# Reading a nanobody interface on a BON domain, one change at a time

The target is a BON domain-containing protein from the Rhizobium/Agrobacterium group, and the binder is a nanobody; residues in both are numbered sequentially along the chains shown.

Target sequence: MVFKAATFHGIAPTIESENAMRSALECEVANALAVAGGLDASDVTVTAVGQEIRLAGTVATSDEVRRASAVAEAMPGVRLVRNRILVG

Starting nanobody sequence: QVQLVESGGGLVQAGGSLRLSCVVSGSVFNVQAVGWYRQAPGKQRELVAAIISSGDIVYVDSVKGRFTISKDNAKKTVYLQMNSLKPEDTADYFCNLKLLGPGVLFVWGQGTQVTVSS

This is the structural model for those sequences.
Amino acid sequence: MVFKAATFHGIAPTIESENAMRSALECEVANALAVAGGLDASDVTVTAVGQEIRLAGTVATSDEVRRASAVAEAMPGVRLVRNRILVG
Amino acid sequence: QVQLVESGGGLVQAGGSLRLSCVVSGSVFNVQAVGWYRQAPGKQRELVAAIISSGDIVYVDSVKGRFTISKDNAKKTVYLQMNSLKPEDTADYFCNLKLLGPGVLFVWGQGTQVTVSS
Repeated sequence: MVFKAATFHGIAPTIESENAMRSALECEVANALAVAGGLDASDVTVTAVGQEIRLAGTVATSDEVRRASAVAEAMPGVRLVRNRILVG
Repeated sequence: QVQLVESGGGLVQAGGSLRLSCVVSGSVFNVQAVGWYRQAPGKQRELVAAIISSGDIVYVDSVKGRFTISKDNAKKTVYLQMNSLKPEDTADYFCNLKLLGPGVLFVWGQGTQVTVSS
């Protein structure tokens, strides 16, 4: 389990794993989803397999499912988006 | 081979408007996205707006309702209409194309500066 370093004390009890390189694309897409207008991506999971981004989780509307794909497709380094997000 | 040239930047007072243009030259295939990014001093470049190949449009939340991206395929031009400008919109604005070929190619222009004075 990866511990996020945004804690109050600023001391991380666990060192981040060596999988950080694969997660860089995941983080960039996740950040773009987080700031995208008209999209609540708090329950969206982003996974990168090479240059393919896989989206899962839930959003409130079908427009948001489509918008999540659009955000991911706009990002550098993303060749293909597989969207499995459900409306919940 | 593919080049993007931005224009339309400048100095404008808060509440004002600007229209940015990005002219695409060269041969393009398999355009996945066209868009605008911006970079303020000391910050990383961030997505502002994009039109993807389906026609869907995305905006960053901070510009939604104020900025409008559009394109004219006959003129090979991408536009960003910027209304109700705020000092926080001050940045270098870059047009980009995302092309899908043997790999993913992300082509940038040289940028156009927008300065919004209070």

Everything here is computed, not measured: the structures are predicted, and each change in binding reflects how a structure prediction model rates that variant's interface.

## 1. I52Y and G101S

Introduce I52Y and G101S together and what you get is a large predicted decline in binding. The working design stays as it was. Ile52, in CDR2 of the binder, rests against the target's Ala70, Glu73 and Ala74. Gly101, in CDR3, uses its backbone to hydrogen-bond with the target's Arg79. With both changes in place, the model no longer settles on a reliable placement for either residue. Tyrosine is much bulkier than isoleucine and may not fit the same space, but the two changes arrive together, so neither can be blamed alone.

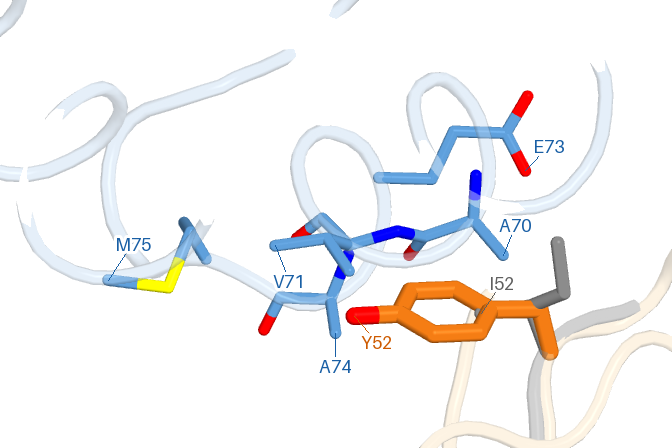
I52Y, with the old side chain in gray, the new one in orange and the target's Ala70, Val71, Glu73, Ala74 and Met75 in blue. Throughout, dashed lines are the polar contacts of just the one model drawn; only those that persist from model to model count as bonds in the text.

## 2. A50N and D56S

Put simply, A50N and D56S together are predicted to make this binder stick to the target much less tightly, so neither is kept. Both positions are in CDR2. Ala50 makes only marginal contact with the target's Ala74, while Asp56 forms a salt bridge with the target's Arg66. The variant has no dependable predicted pose. Serine carries no charge, so it cannot replace that salt bridge, which probably contributes to the loss. How much A50N adds is unknown, because it is not tried separately.

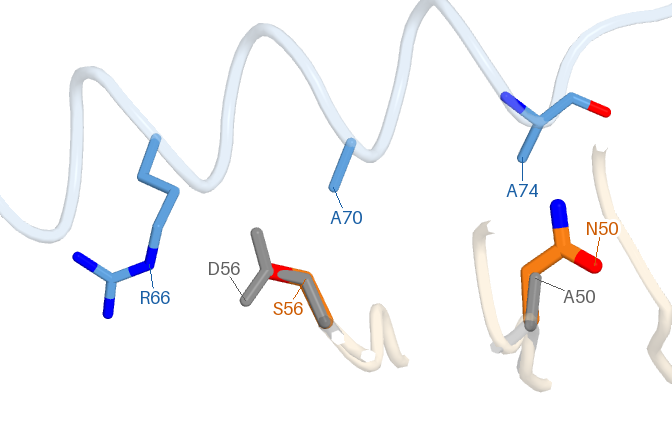
A50N and D56S, shown beside the target's Arg66, Ala70 and Ala74.

## 3. N96Y

The N96Y variant of the binder is predicted to gain affinity, and the change is carried forward. Position 96 is in CDR3. The original asparagine has no lasting contact with the target, whereas the new tyrosine side chain hydrogen-bonds to the backbone of the target's Ala74. The likely reason is reach: tyrosine is larger than asparagine and still has a polar group to offer, so a side chain that was idle now takes part in the interface. The working design now has Tyr96.

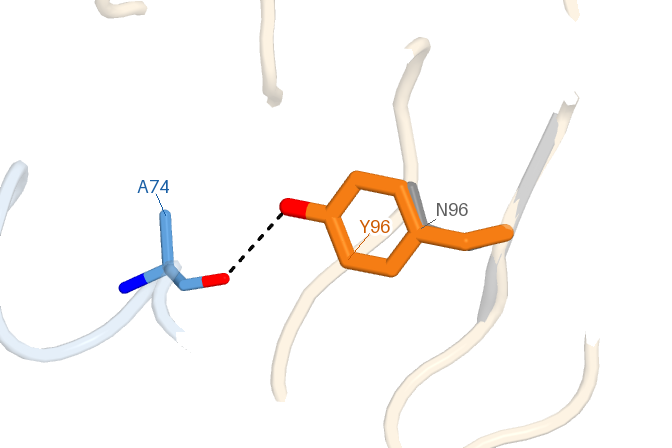
N96Y, shown beside the target's Ala74.

## 4. S53Q and V104I

Our model suggests that S53Q and V104I, made together, enhance recognition of the target, and both are carried forward. Residue 53 is in CDR2 and has no stable contact with the target as either serine or glutamine. Residue 104 is in CDR3. As valine it touches only the target's Arg79; as isoleucine it also reaches Gln51, Gly77 and Val78. The slightly larger greasy side chain plausibly covers more of the surface. The contacts point to position 104, but they do not prove that it accounts for the gain, since the changes came as a pair.

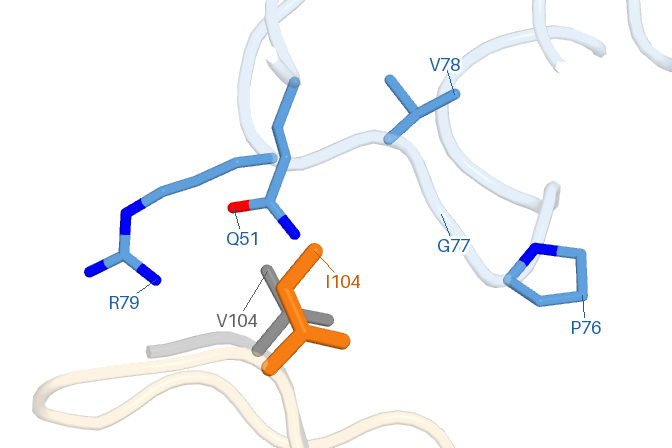
V104I, shown beside the target's Gln51, Pro76, Gly77, Val78 and Arg79.

## 5. I52G

For variant I52G, the predicted affinity shows a large loss, and Ile52 stays. Glycine has no side chain to speak of, so the contacts with the target's Ala70, Glu73 and Ala74 vanish. Some neighbors in the binder adjust: Tyr37 hydrogen-bonds to the backbone of Ala74, Leu47 rests on Ala74, and Tyr96 moves from its hydrogen bond with Ala74 to a contact with Pro76. Ile104 also lets go of Gly77. These new contacts do not make up for the loss, which suggests that the interface needs some side chain at position 52.

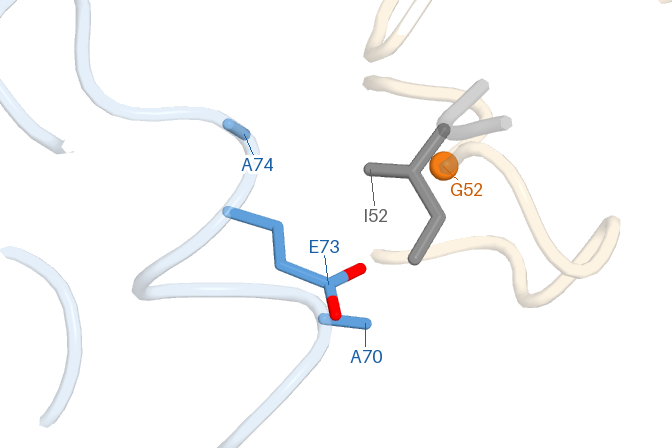
I52G, shown beside the target's Ala70, Glu73 and Ala74.

## 6. F106D

Introduce F106D and what you get is a predicted improvement in binding; the change is carried forward. Position 106 is in CDR3, where phenylalanine lies against the target's Pro76. Aspartate still touches Pro76, and its side chain also hydrogen-bonds to the backbone of the target's Gly77. A small polar side chain can probably use the exposed backbone here in a way that a purely greasy ring cannot. Around it, the binder's Tyr37 now hydrogen-bonds to the backbone of Ala74, while Tyr96 gives up its own hydrogen bond there and settles on Pro76, as does Trp108.

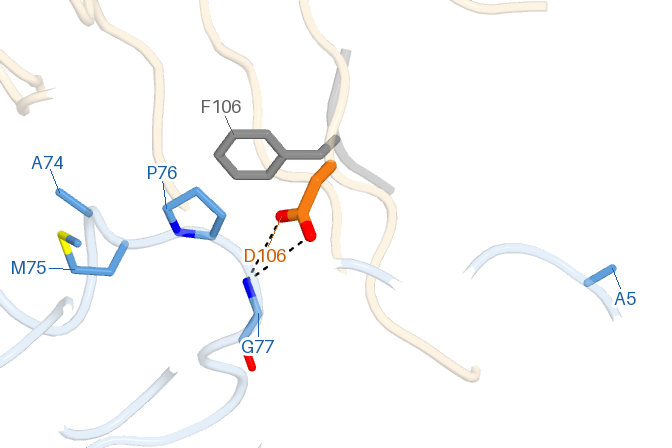
F106D, shown beside the target's Ala5, Ala74, Met75, Pro76 and Gly77.

## 7. Y96S

Put simply, Y96S is predicted to make this binder stick to the target less tightly, and Tyr96 is retained. In the working design, that tyrosine rests on the target's Pro76. Serine is too small to keep the contact and forms no lasting one of its own. An aromatic ring against a proline is a familiar, favorable pairing, and losing it is the likely cost.

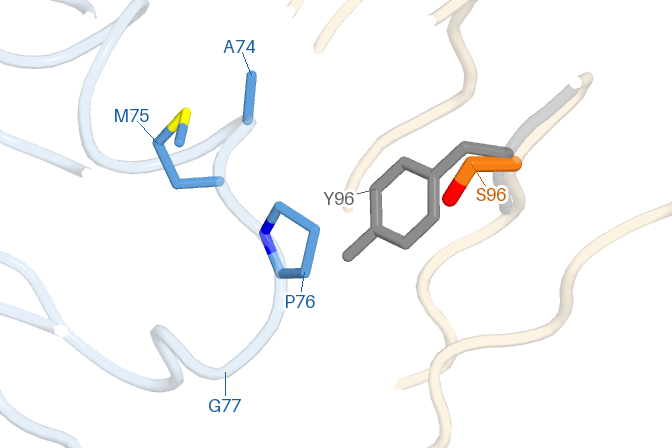
Y96S, shown beside the target's Ala74, Met75, Pro76 and Gly77.

## 8. D106P

The D106P variant of the binder is predicted to lose affinity, so Asp106 stays. Proline still touches the target's Pro76, but its side chain has no polar group, and the hydrogen bond to the backbone of Gly77 disappears. Nearby, Tyr96 regains its hydrogen bond to the backbone of Ala74 while Tyr37 loses the one it made there, and the binder's Lys98 now touches Pro76. The missing polar link to Gly77 is a reasonable explanation for the decline.

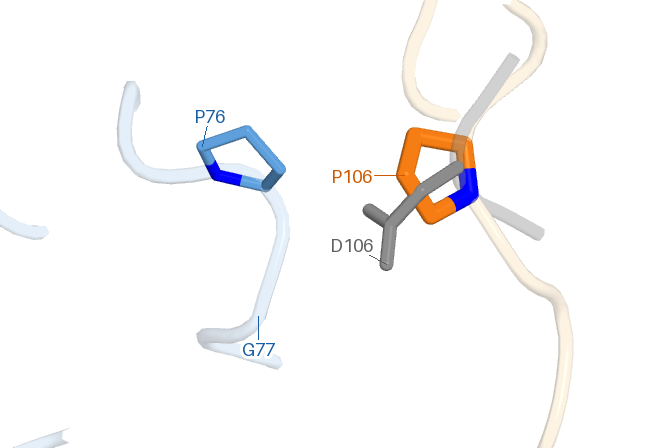
D106P, shown beside the target's Pro76 and Gly77.

## 9. V58E

Our model suggests that V58E severely hinders recognition of the target, and the change is dropped. Val58, in CDR2, sits against the target's Ala70 and Val71, two small nonpolar side chains. Glutamate brings a negative charge to that greasy contact, and the model finds no trustworthy placement for it. Burying a charge beside nonpolar neighbors is usually costly, which probably explains the result.

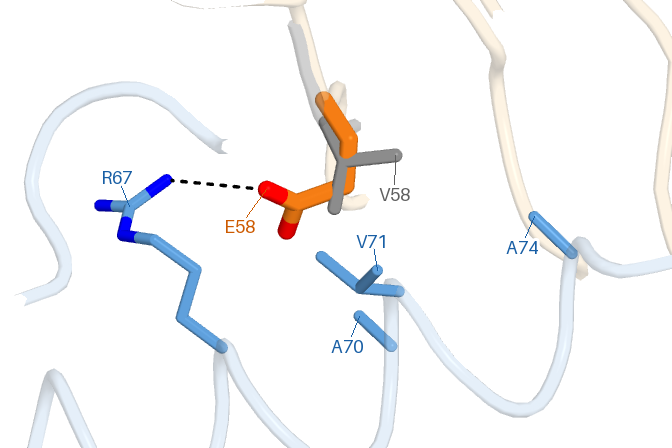
V58E, shown beside the target's Arg67, Ala70, Val71 and Ala74.

## 10. K98R

For variant K98R, the predicted affinity shows a large loss, so Lys98 remains. This CDR3 lysine side chain hydrogen-bonds to the backbone of the target's Glu73, Met75 and Val78. Arginine keeps the positive charge and all three hydrogen bonds, and even adds a contact with Val78. On contacts alone it looks at least as good as lysine, so they do not explain the drop. The lesson is a cautious one: matching the charge and the hydrogen bonds is not enough at this position.

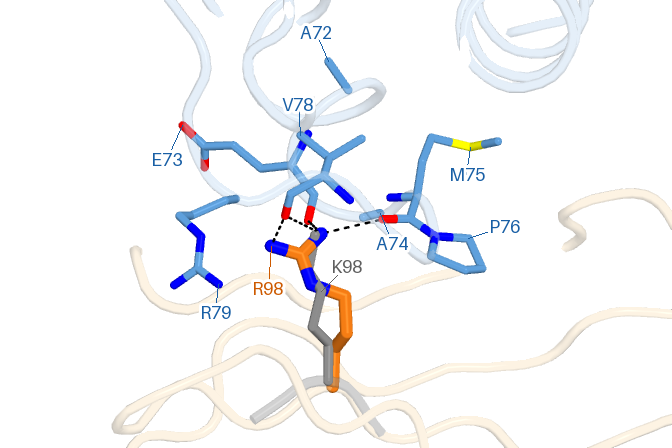
K98R, shown beside the target's Ala72, Glu73, Ala74, Met75, Pro76, Val78 and Arg79.

## 11. I52T

Introduce I52T and what you get is no real shift in predicted binding; the working design keeps isoleucine. Threonine still touches the target's Ala70 but gives up Glu73 and Ala74. Elsewhere in the binder, Gln32 picks up a contact with Glu73, which may offset part of that. Set beside the large loss with glycine, this suggests that a modest side chain touching Ala70 can be enough at position 52.

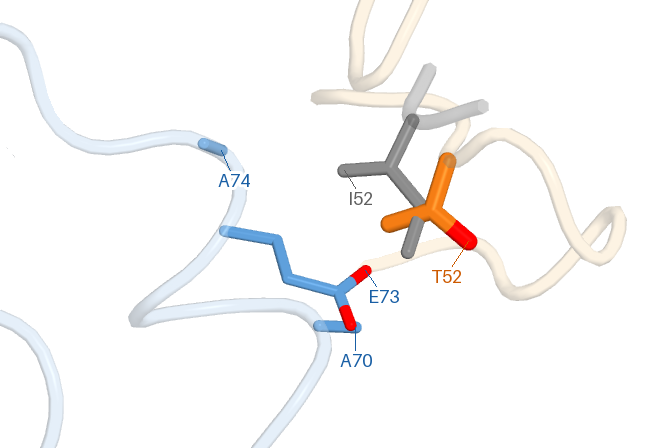
I52T, shown beside the target's Ala70, Glu73 and Ala74.

## 12. Y96N

Put simply, Y96N is predicted to make this binder stick to the target much less tightly, and Tyr96 stays. The change restores the asparagine of the starting sequence, now in a binder that also has Gln53, Ile104 and Asp106. Asparagine only grazes the target's Pro76, where tyrosine has a firm contact. It is smaller and has no aromatic ring, so it is probably a poor partner for that proline.

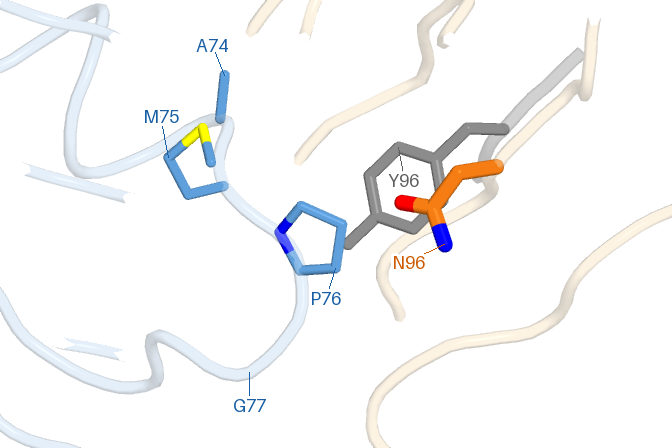
Y96N, shown beside the target's Ala74, Met75, Pro76 and Gly77.

## 13. D106N

The D106N variant of the binder roughly keeps its predicted affinity, and the working design keeps aspartate. Asparagine is close to aspartate in size and also polar, but uncharged. It still touches the target's Pro76, and its side chain now hydrogen-bonds to the backbone of Pro76 instead of Gly77. The binder's Lys98 gains a contact with Pro76, while Ile52 loses its contact with Ala74. Position 106 therefore seems to depend more on hydrogen bonding than on negative charge.

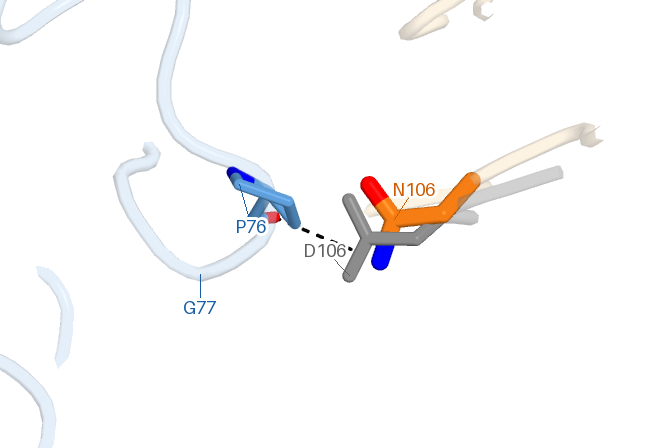
D106N, shown beside the target's Pro76 and Gly77.

## 14. Y96I

Our model suggests that Y96I hinders recognition of the target, so it is not adopted. Isoleucine still rests on the target's Pro76, but it is not aromatic, and greasiness alone does not appear to replace the tyrosine. The surroundings shift too. The binder's Tyr37 loses its hydrogen bond to the backbone of Ala74, Lys98 loses the one to Glu73, and Ile104 leaves Gln51. In exchange, Gln32 hydrogen-bonds to the backbone of Glu73 and Val78, and Lys98 touches Ala74.

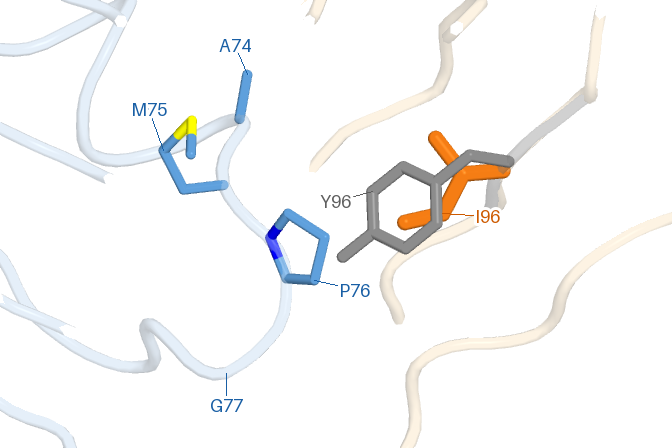
Y96I, shown beside the target's Ala74, Met75, Pro76 and Gly77.

## 15. I104L

For variant I104L, the predicted affinity is at parity, and isoleucine stays in the working design. Leucine has the same size and greasy character, only a different shape. It keeps its contacts with the target's Gly77, Val78 and Arg79 and gives up only Gln51. That contact therefore seems dispensable.

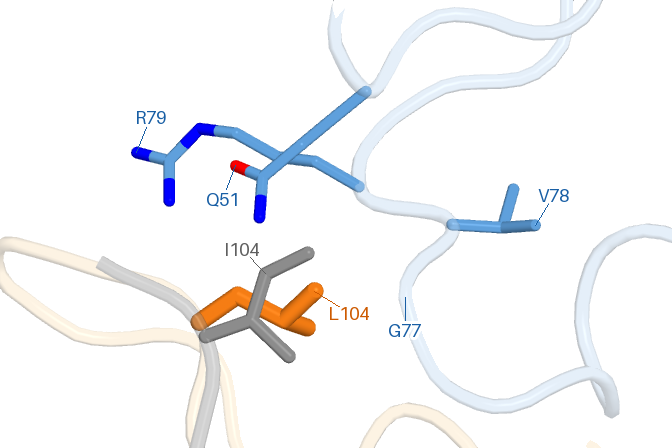
I104L, shown beside the target's Gln51, Gly77, Val78 and Arg79.

## 16. I104V

Introduce I104V and what you get is essentially no shift in predicted binding, so Ile104 is left in place. This returns the position to its starting valine. In the current binder, valine touches the target's Gln51, Gly77 and Arg79 and misses only Val78, while the binder's Asp56 gains a contact with Arg66. Valine and isoleucine look interchangeable here, which adds to the doubt over how much V104I contributed when it was introduced alongside S53Q.

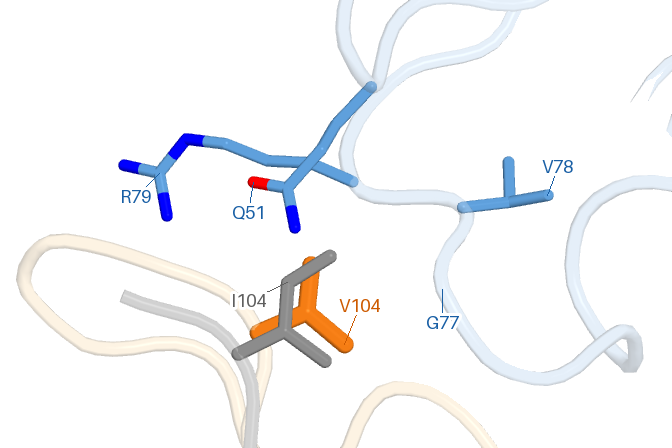
I104V, shown beside the target's Gln51, Gly77, Val78 and Arg79.

## 17. Y96P

Put simply, Y96P is predicted to make this binder stick to the target much less tightly, and Tyr96 is kept. The model finds no reliable position for the proline, so there are no contacts to compare. Proline lacks tyrosine's aromatic ring and polar group, and it also stiffens the backbone. Any of these could disturb a CDR3 loop that makes so many of the contacts.

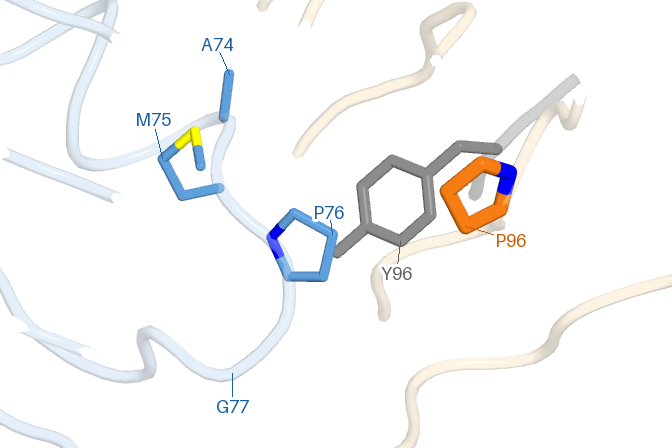
Y96P, shown beside the target's Ala74, Met75, Pro76 and Gly77.

## 18. V58L

The V58L variant of the binder is predicted to lose a great deal of affinity, so Val58 stays. Leucine is just as greasy as valine but larger. It keeps the target's Val71 and loses Ala70. Other binder contacts go as well: Tyr37 with the backbone of Ala74, Ile52 with Glu73, and Asp61 with Gly37. Lys98 gains only a contact with Ala74. The extra bulk is probably poorly tolerated in this spot.

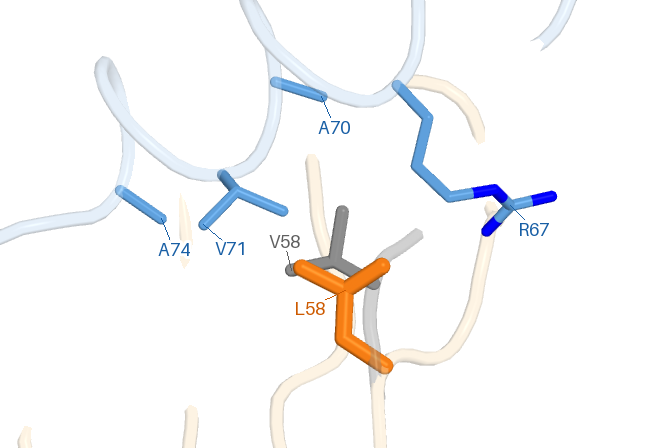
V58L, shown beside the target's Arg67, Ala70, Val71 and Ala74.

## 19. K98Y

Our model suggests that K98Y severely hinders recognition of the target, and Lys98 is retained. Tyrosine has no positive charge, and the model cannot place it with any confidence. The lysine's hydrogen bonds to the backbone of the target's Glu73, Met75 and Val78 are no longer reliably there, which likely accounts for much of the loss.

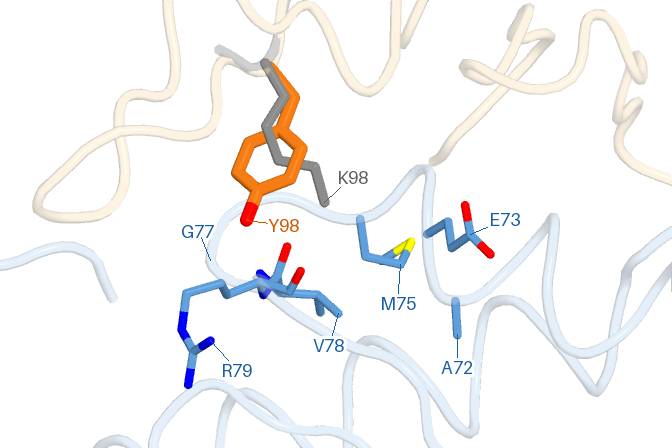
K98Y, shown beside the target's Ala72, Glu73, Met75, Gly77, Val78 and Arg79.

## The best design and what this target wants

The best design overall is the one reached with F106D. It carries four changes from the start, S53Q, N96Y, V104I and F106D, and is predicted to bind far better than the starting nanobody.

Final nanobody sequence: QVQLVESGGGLVQAGGSLRLSCVVSGSVFNVQAVGWYRQAPGKQRELVAAIIQSGDIVYVDSVKGRFTISKDNAKKTVYLQMNSLKPEDTADYFCYLKLLGPGILDVWGQGTQVTVSS

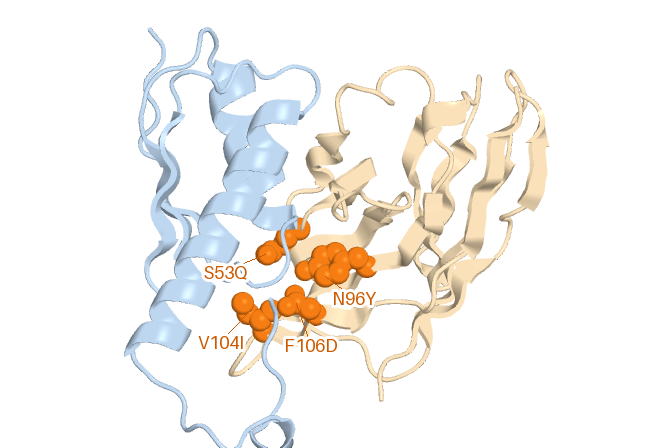
The whole final complex, with the target in pale blue, the binder in pale orange and the side chains that differ from the start as orange spheres.

The predictions favor a binder that meets the target's stretch from Ala70 to Arg79 with a mix of greasy, aromatic and polar side chains, each in its place.

In CDR2, position 58 wants valine: compact and nonpolar against Ala70 and Val71. Both the larger leucine and the charged glutamate are predicted to cost a lot. Position 52 accepts isoleucine or threonine but not glycine; tyrosine also fared badly, though only alongside G101S. Asp56 is worth keeping for its salt bridge with Arg66, with the caution that its replacement was tried only together with A50N.

In CDR3, position 96 wants tyrosine near Pro76. Serine, asparagine, isoleucine and proline all do worse in the predictions, so neither small size, polarity nor greasiness alone is enough. Position 98 wants lysine specifically; even arginine is predicted to be much poorer, for reasons the contacts do not show. Position 106 favors a small side chain that can hydrogen-bond to the target's backbone around Pro76 and Gly77. Aspartate and asparagine serve about equally, while phenylalanine and proline are less favored. Position 104 is forgiving, with valine, leucine and isoleucine all rated about the same.

What to avoid, then, is charge or added bulk at position 58, an empty space at 52, the loss of the aromatic ring at 96, and any of the tested replacements for Lys98.